# Side-chain swaps in a minibinder against a DUF1737 protein

The target was a DUF1737 domain-containing protein from Palleronia.

Target sequence: MIYRLLTADDTSAFCQKVSEALAKGWELYGDPAYAYDAQNNVMRCAQAVVKEDHAPYSPEMKLGQQ

Starting binder sequence: MKNFEEFDEIFLAFKEAMLEIMVKLGLKEADFEFDPNDLYLEVEFTTKGKKKTVTVEFKPEEGADENIAKIYEAIREAINS

Predicted structure:
């Protein structure tokens, strides 16, 4: 099982990153996490995702469409 | 019982620590990957227009503070190199 933490400081980009991970066979793990960056006045977002089997197969491997 | 719930609690604390590291070091975005079988943490981030990757060995017996400090140091060195 592999854990990955996806982060972004833009909710649109964050949703896109999470959606792309799900399409590659990752599953959500736990709730999203947020941290307020008071120095820059920005909310940083994070979502953990997991893959139960460590198989590097992905539909994004277009270069290896062999 | 798998270490699933224990791992979730550790990983949640890890999420907060990683976000704090990003704030301290001025990173806007980073991807973290952790393999509990190998206890590697891999961090991919962009700094000064360059993509960088660091790998840190996480050792649970060393405690959270020491492992977090190793991650901070590795990223800080990569930024300054």
């Amino acid at each position: 099982m592999i854990y990955r933490l996806l982060t972004a400081d833009d909710t649109s980009a964050f949703c896109q990153k999470v959606s792309e991970a799900l399409a590659k066979g990752w599953e959500l793990y736990g709730d999203p996490a947020y941290a307020y960056d008071a120095q820059n006045n920005v909310m940083r977002c994070a979502q953990a995702v997991v893959k139960e089997d460590h198989a590097p197969y992905s539909p994004e491997m277009k270069l290896g469409q062999q | 019982m798998k270490n699933f719930e224990e791992f979730d609690e550790i990983f949640l604390a890890f999420k907060e620590a990683m976000l704090e590291i990003m704030v301290k070091l001025g990173l806007k975005e980073a991807d973290f990957e952790f393999d509990p079988n190998d206890l590697y943490l891999e961090v991919e981030f962009t700094t000064k227009g360059k993509k960088k990757t660091v790998t840190v060995e996480f050792k649970p017996e060393e405690g959270a503070d020491e492992n977090i400090a190793k991650i901070y140091e590795a990223i800080r060195e990569a930024i300054n190199s």

All structures were predicted, and every effect reflects a computed score for the interface, not a measurement.

## The binder strand and its approach loop

The first mutant, L27I, left computed binding level with the starting design, which served as the reference. Binder Leu27 hydrogen-bonded to target Arg44 through its backbone, and isoleucine kept that bond, probably explaining the tolerance.

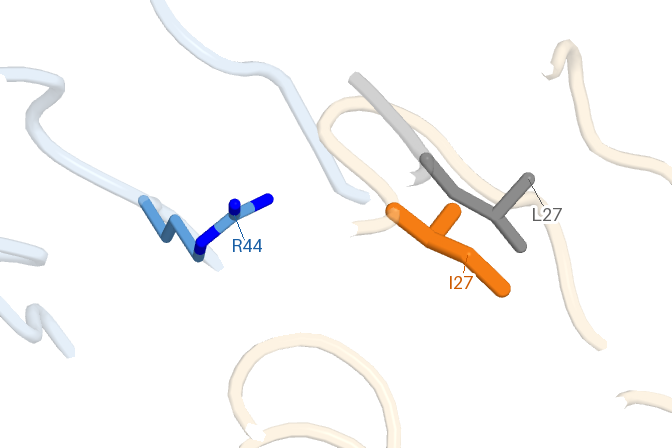
L27I is shown with the old side chain in gray, the new one in orange and target Arg44 in blue. Throughout, dashed lines are the polar contacts of just the one model drawn; some don't hold up in repeat predictions, and the text doesn't count them.

E29D made little difference to predicted affinity. Binder Glu29 had formed a salt bridge with target Lys17, whereas the shorter aspartate only grazed Lys17, Thr7 and Ala8. That salt bridge therefore appeared dispensable.

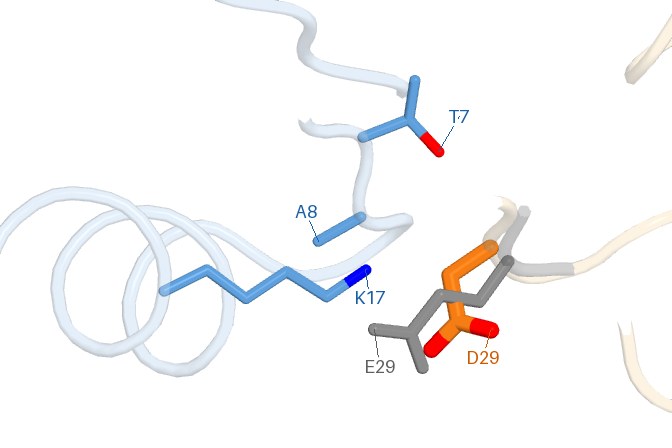
E29D is shown beside target Thr7, Ala8 and Lys17.

With D8F+E29Q+A30H+D35T, computed binding went down. In the reference, binder Asp8, Glu29, Ala30 and Asp35 contacted target Tyr29, Lys17, Thr7 and Ile2, respectively. The mutant could not be placed reliably on the target, so the loss could not be traced to any one swap or contact.

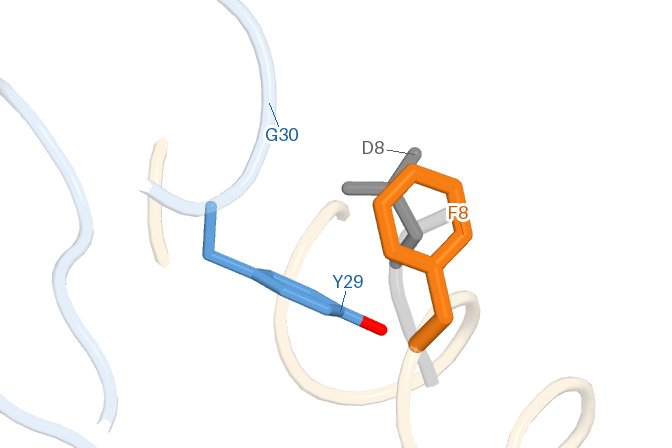
The D8F swap is shown near target Tyr29 and Gly30.

E33R was on a par with the reference by the score. Binder Glu33 had rested against target Ile2; arginine instead lay against target Arg4 and Leu63 and hydrogen-bonded to the Leu63 backbone. Repulsion from Arg4 and the loss of binder Asp31's salt bridge to target Lys17 may have offset these gains.

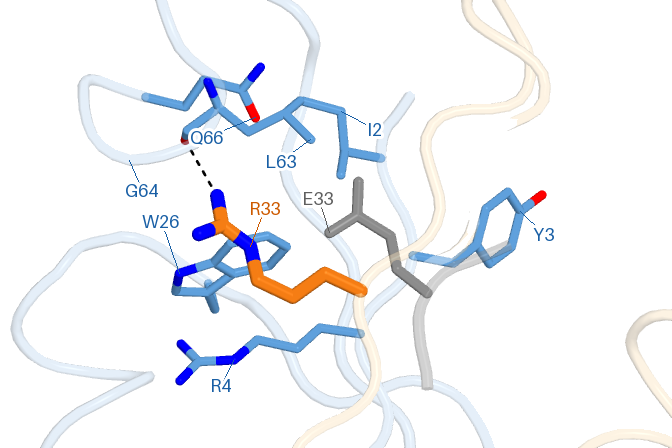
E33R is shown with target residues including Ile2, Arg4 and Leu63.

## Helix and strand contacts around target Tyr3 and Leu5

Predicted affinity held steady with D8N. In the binder's first helix, asparagine preserved the aspartate's packing against target Tyr29 and added hydrogen bonds to Tyr3 and Tyr29, while binder Asp35 lost touch with target Ile2. The extra bonds brought no evident net benefit.

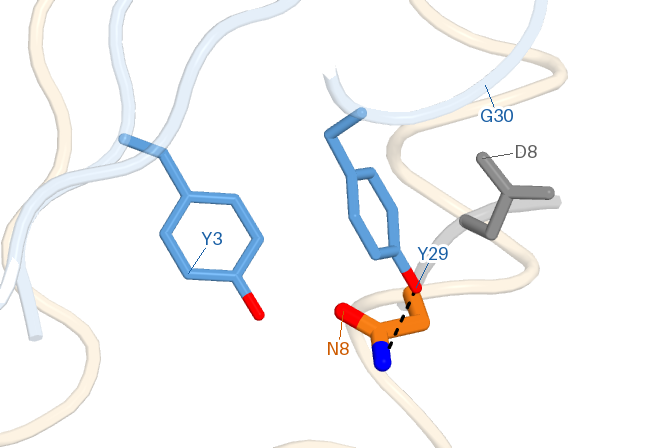
D8N is shown next to target Tyr3, Tyr29 and Gly30.

F34W+D35Y left computed binding about where it was. On the binder strand, Trp34 retained phenylalanine's backbone pairing and packing with target Tyr3, and Tyr35 touched target Ile2 as aspartate had. The larger side chains found no new partners, and binder Glu29 lost its salt bridge.

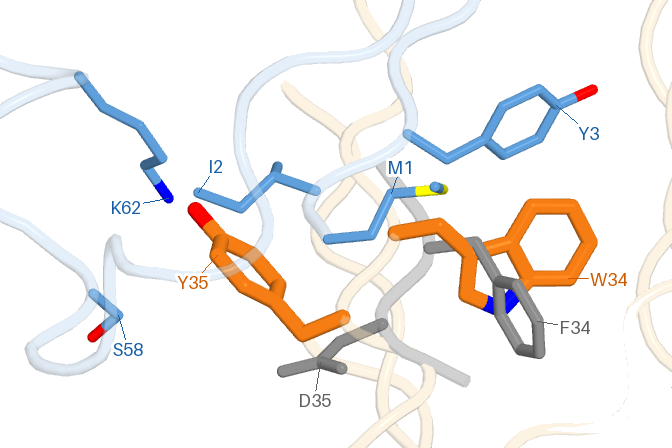
F34W+D35Y is shown with target residues including Met1, Ile2 and Tyr3.

D31L was neither superior nor inferior by the score. Binder Asp31 had formed salt bridges with target Arg4 and Lys17; leucine simply leaned on Arg4, and binder Phe34 stopped packing against target Tyr3. Exposed salt bridges often contribute little because water competes for the charges, which may have applied here.

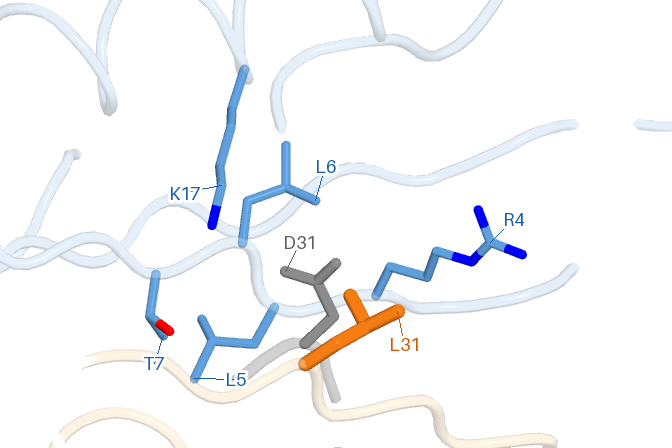
D31L is shown facing target Arg4 through Thr7 and Lys17.

F32L increased predicted affinity greatly, and this mutant became the reference. Leucine kept the strand's backbone hydrogen bond with target Leu5 but gave up the ring's packing against Leu5 and Thr7. Binder Leu19 now reached target Cys45, and binder Met22 met target Arg44. Binder Asp31 gained a hydrogen bond to the target Thr7 backbone while losing its salt bridge to Arg4. The smaller side chain plausibly let the helix and strand settle more closely onto the target.

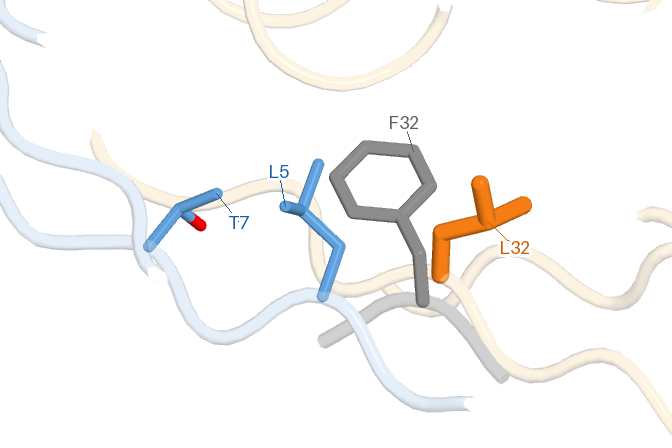
F32L is shown against target Leu5 and Thr7.

## The loops flanking the strand and the adjoining helix

Computed binding went down sharply with F14I+L27W+E29M+N37D. Beforehand, binder Phe14 had only brushed target Leu5, Leu27 and Glu29 had engaged target Arg44 and Lys17, and Asn37 had lacked a stable partner. No dependable arrangement of the mutant complex emerged, leaving the structural cause unknown.

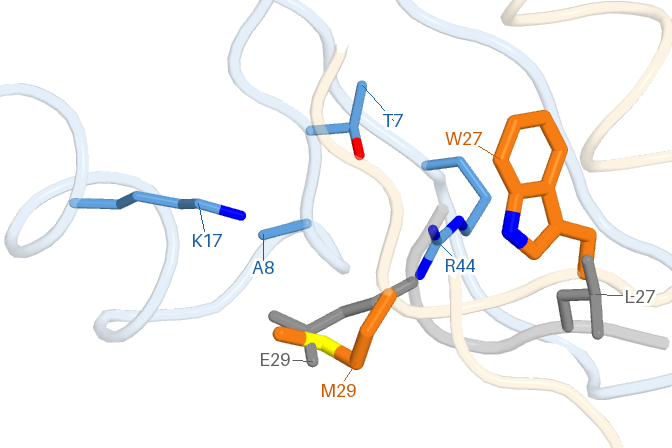
The L27W+E29M swaps are shown with target Thr7, Ala8, Lys17 and Arg44.

N37D alone left predicted affinity essentially unchanged. Neither residue at this binder loop position made a persistent target contact. The preceding loss thus probably involved one or more of the other three swaps.

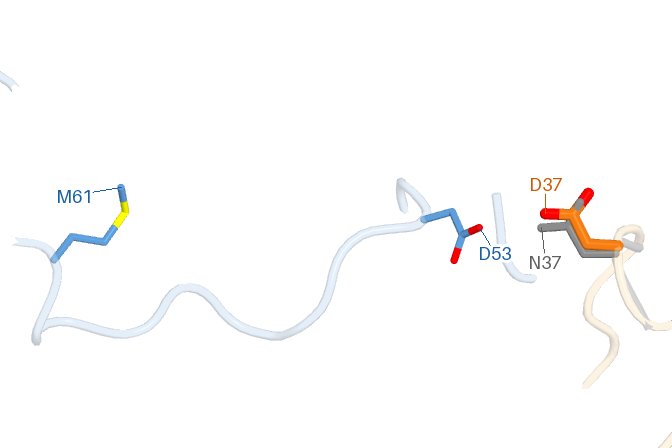
N37D is shown with target Asp53 and Met61.

K28P was superior by the score and was carried forward alongside F32L. Binder Lys28 had merely touched target Asp9, whereas Pro28 made a backbone-to-backbone hydrogen bond with it. Binder Phe4 also gained contact with target Met1. Proline restricts backbone motion and may have held the loop with its carbonyl placed to accept the bond.

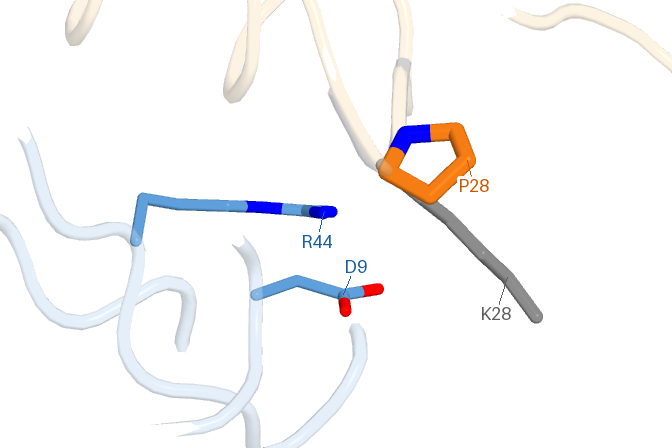
K28P is shown near target Asp9 and Arg44.

For L19W+L32M, predicted affinity decreased steeply. Binder Leu19 had nestled among target Ala33, Tyr34, Ala35, Arg44, Cys45 and Ala46, but tryptophan touched only the Arg44 to Ala46 stretch. Binder Lys15 lost its contacts with target Asp31 and Ala33, and binder Asp31 lost a hydrogen bond to target Thr7. Because binder Met32 preserved leucine's contacts with target Leu5, an oversized residue at 19 was the likelier cause, although neither swap was tested alone.

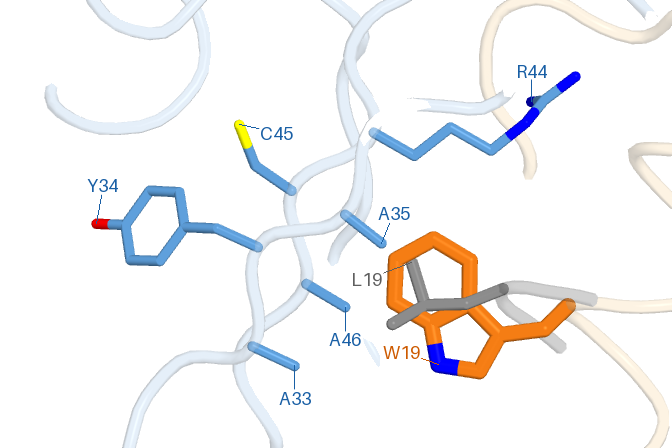
The L19W swap is shown over target Ala33 through Ala35 and Arg44 through Ala46.

Computed binding went up with M1N+P36I, and both swaps entered the reference. Binder residue 1 had no stable target contact before or after. Binder Pro36 had rested on target Tyr3, while Ile36 packed against target Met1 and paired with its backbone. Binder Phe4 also picked up target Tyr29 and Val50. Replacing proline frees a backbone NH and may have extended the strand pairing, but this swap's contribution was not isolated.

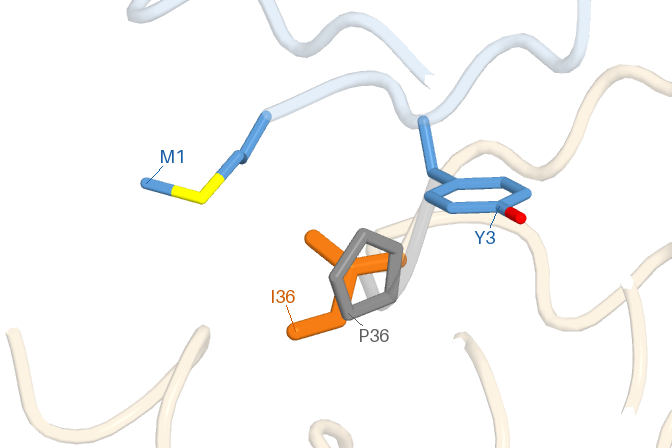
The P36I swap is shown beside target Met1 and Tyr3.

## The helix face and the strand opposite target Arg4

V23I proved inferior to the reference by the score. Isoleucine touched target Asp37 and Arg44 just as binder Val23 had, so local contacts did not explain the drop. Farther along the helix, binder Phe11 shifted partners, and Phe4 lost its backbone bond to target Tyr29 and its contact with Val50. The added bulk may have nudged the helix.

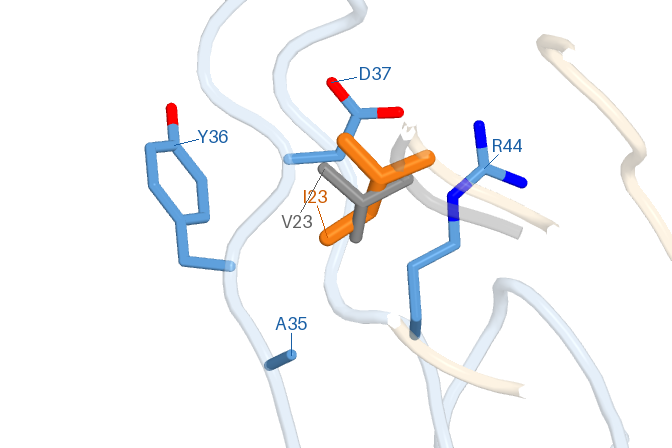
V23I is shown with target Ala35, Tyr36, Asp37 and Arg44.

E33Y had no appreciable effect on predicted affinity. In this reference, binder Glu33 touched target Ile2 and formed a salt bridge with Arg4; tyrosine instead packed against Arg4 and hydrogen-bonded to it. Together with E33R, this suggested that the position had no strict charge requirement.

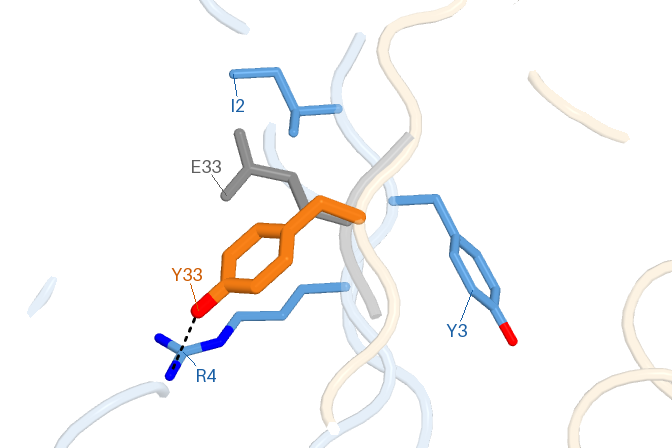
E33Y is shown opposite target Ile2, Tyr3 and Arg4.

With K15M, computed binding went down. Methionine reproduced the packing of binder Lys15 against target Leu5 and Ala33 but could not donate its hydrogen bond to the target Asp31 backbone. Binder Phe4 and Pro28 also lost contacts. Lysine apparently suited this site by combining a nonpolar stem with a hydrogen-bonding tip.

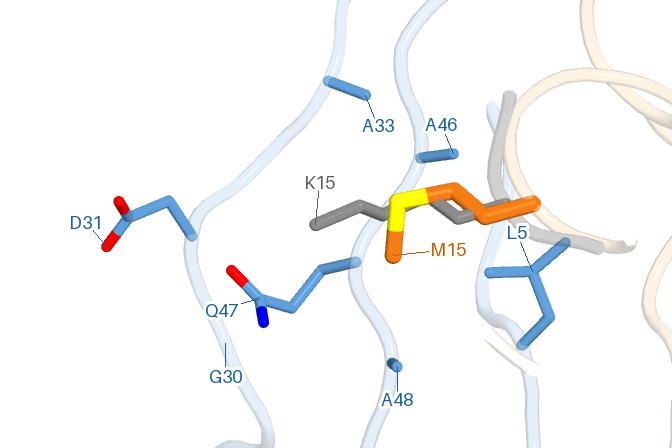
K15M is shown with target residues including Leu5, Asp31 and Ala33.

Predicted affinity increased with F4L+V23K+E33R+F34L, which became the reference. Binder Leu4 still packed against target Met1, Tyr29 and Val50, though without the backbone bond to Tyr29. Binder Lys23 lost contact with target Arg44 but stayed against Asp37, a plausible charge match despite the absence of a salt bridge. Binder Arg33 traded glutamate's salt bridge with target Arg4 for packing beside that like charge, and Leu34 kept the contacts with target Tyr3.

Along the strand, binder Asp31, Leu32 and Asp35 gained packing against target Leu6, Leu5 and Ile2, respectively. A closer strand fit may explain the gain, but no single swap could be credited.

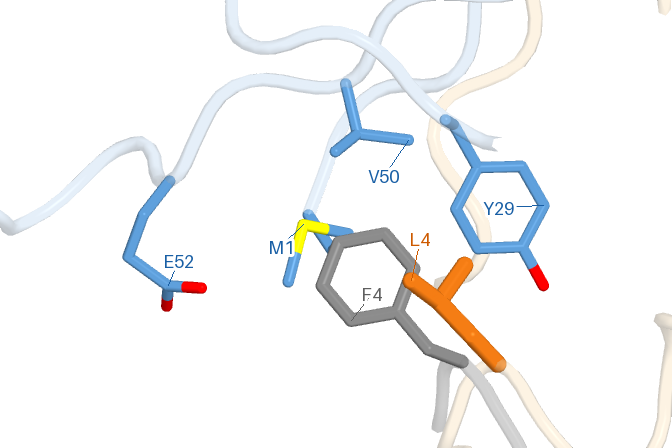
The F4L swap is shown among target Met1, Tyr29, Val50 and Glu52.

R33I+L34F was inferior by the score and was not kept. Binder Ile33 touched target Arg4 without charge repulsion but no longer reached Ile2. Binder Phe34 kept the backbone bond to target Tyr3 but lacked leucine's packing there, and binder Leu4 lost target Met1, Tyr29 and Val50. Given the earlier tolerance at 33, this hinted at a preference for leucine at 34, although the two swaps were not separated.

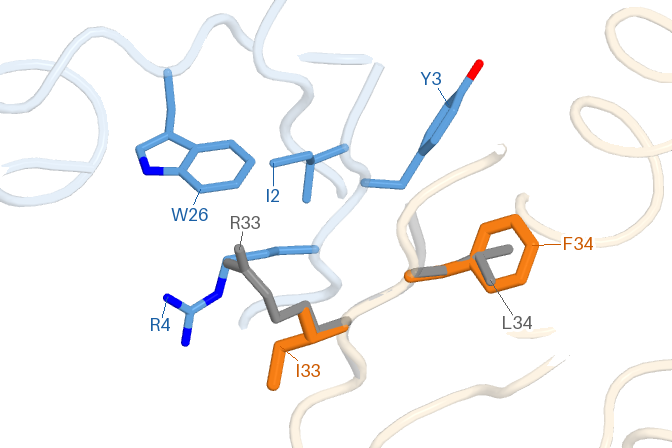
R33I+L34F is shown with target Ile2, Tyr3, Arg4 and Trp26.

## The whole interface

The best design carried M1N+F4L+V23K+K28P+F32L+E33R+F34L+P36I. It was far superior to the starting design by the score, and its interface was predicted with confidence.

Final binder sequence: NKNLEEFDEIFLAFKEAMLEIMKKLGLPEADLRLDINDLYLEVEFTTKGKKKTVTVEFKPEEGADENIAKIYEAIREAINS

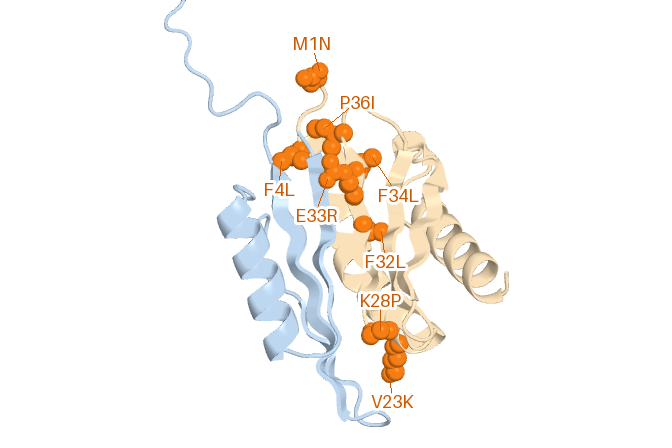
The final complex is shown with the target in pale blue, the binder in pale orange and side chains that differ from the start as orange spheres.

The predictions favored a binder strand and flanking loops that hydrogen-bonded through their backbone along the target's edge, with binder positions 28, 30, 32, 34 and 36 meeting target Asp9, Thr7, Leu5, Tyr3 and Met1. The clearest gains came from leucine in place of phenylalanine at 32 and from proline at 28. Aliphatic residues at 4, 34 and 36 and lysine at 23 were supported only in combination with other swaps.

On the binder helix, the predictions favored lysine at 15 to reach the target Asp31 backbone and, less certainly, a leucine-sized residue at 19 for the patch around target Ala35 and Cys45. Binder Phe11, Met18 and Met22 supplied further nonpolar packing but were never varied.

The changes to avoid, by the score, were methionine at 15, isoleucine at 23 and the pairs L19W+L32M and R33I+L34F, along with the two multiple swaps that put an aromatic residue at 8 or 27 and left no reliable complex. Single swaps at binder positions 8, 29, 31 and 33 altered polar contacts to little effect, suggesting that predicted affinity depended more on backbone pairing and side-chain fit than on salt bridges.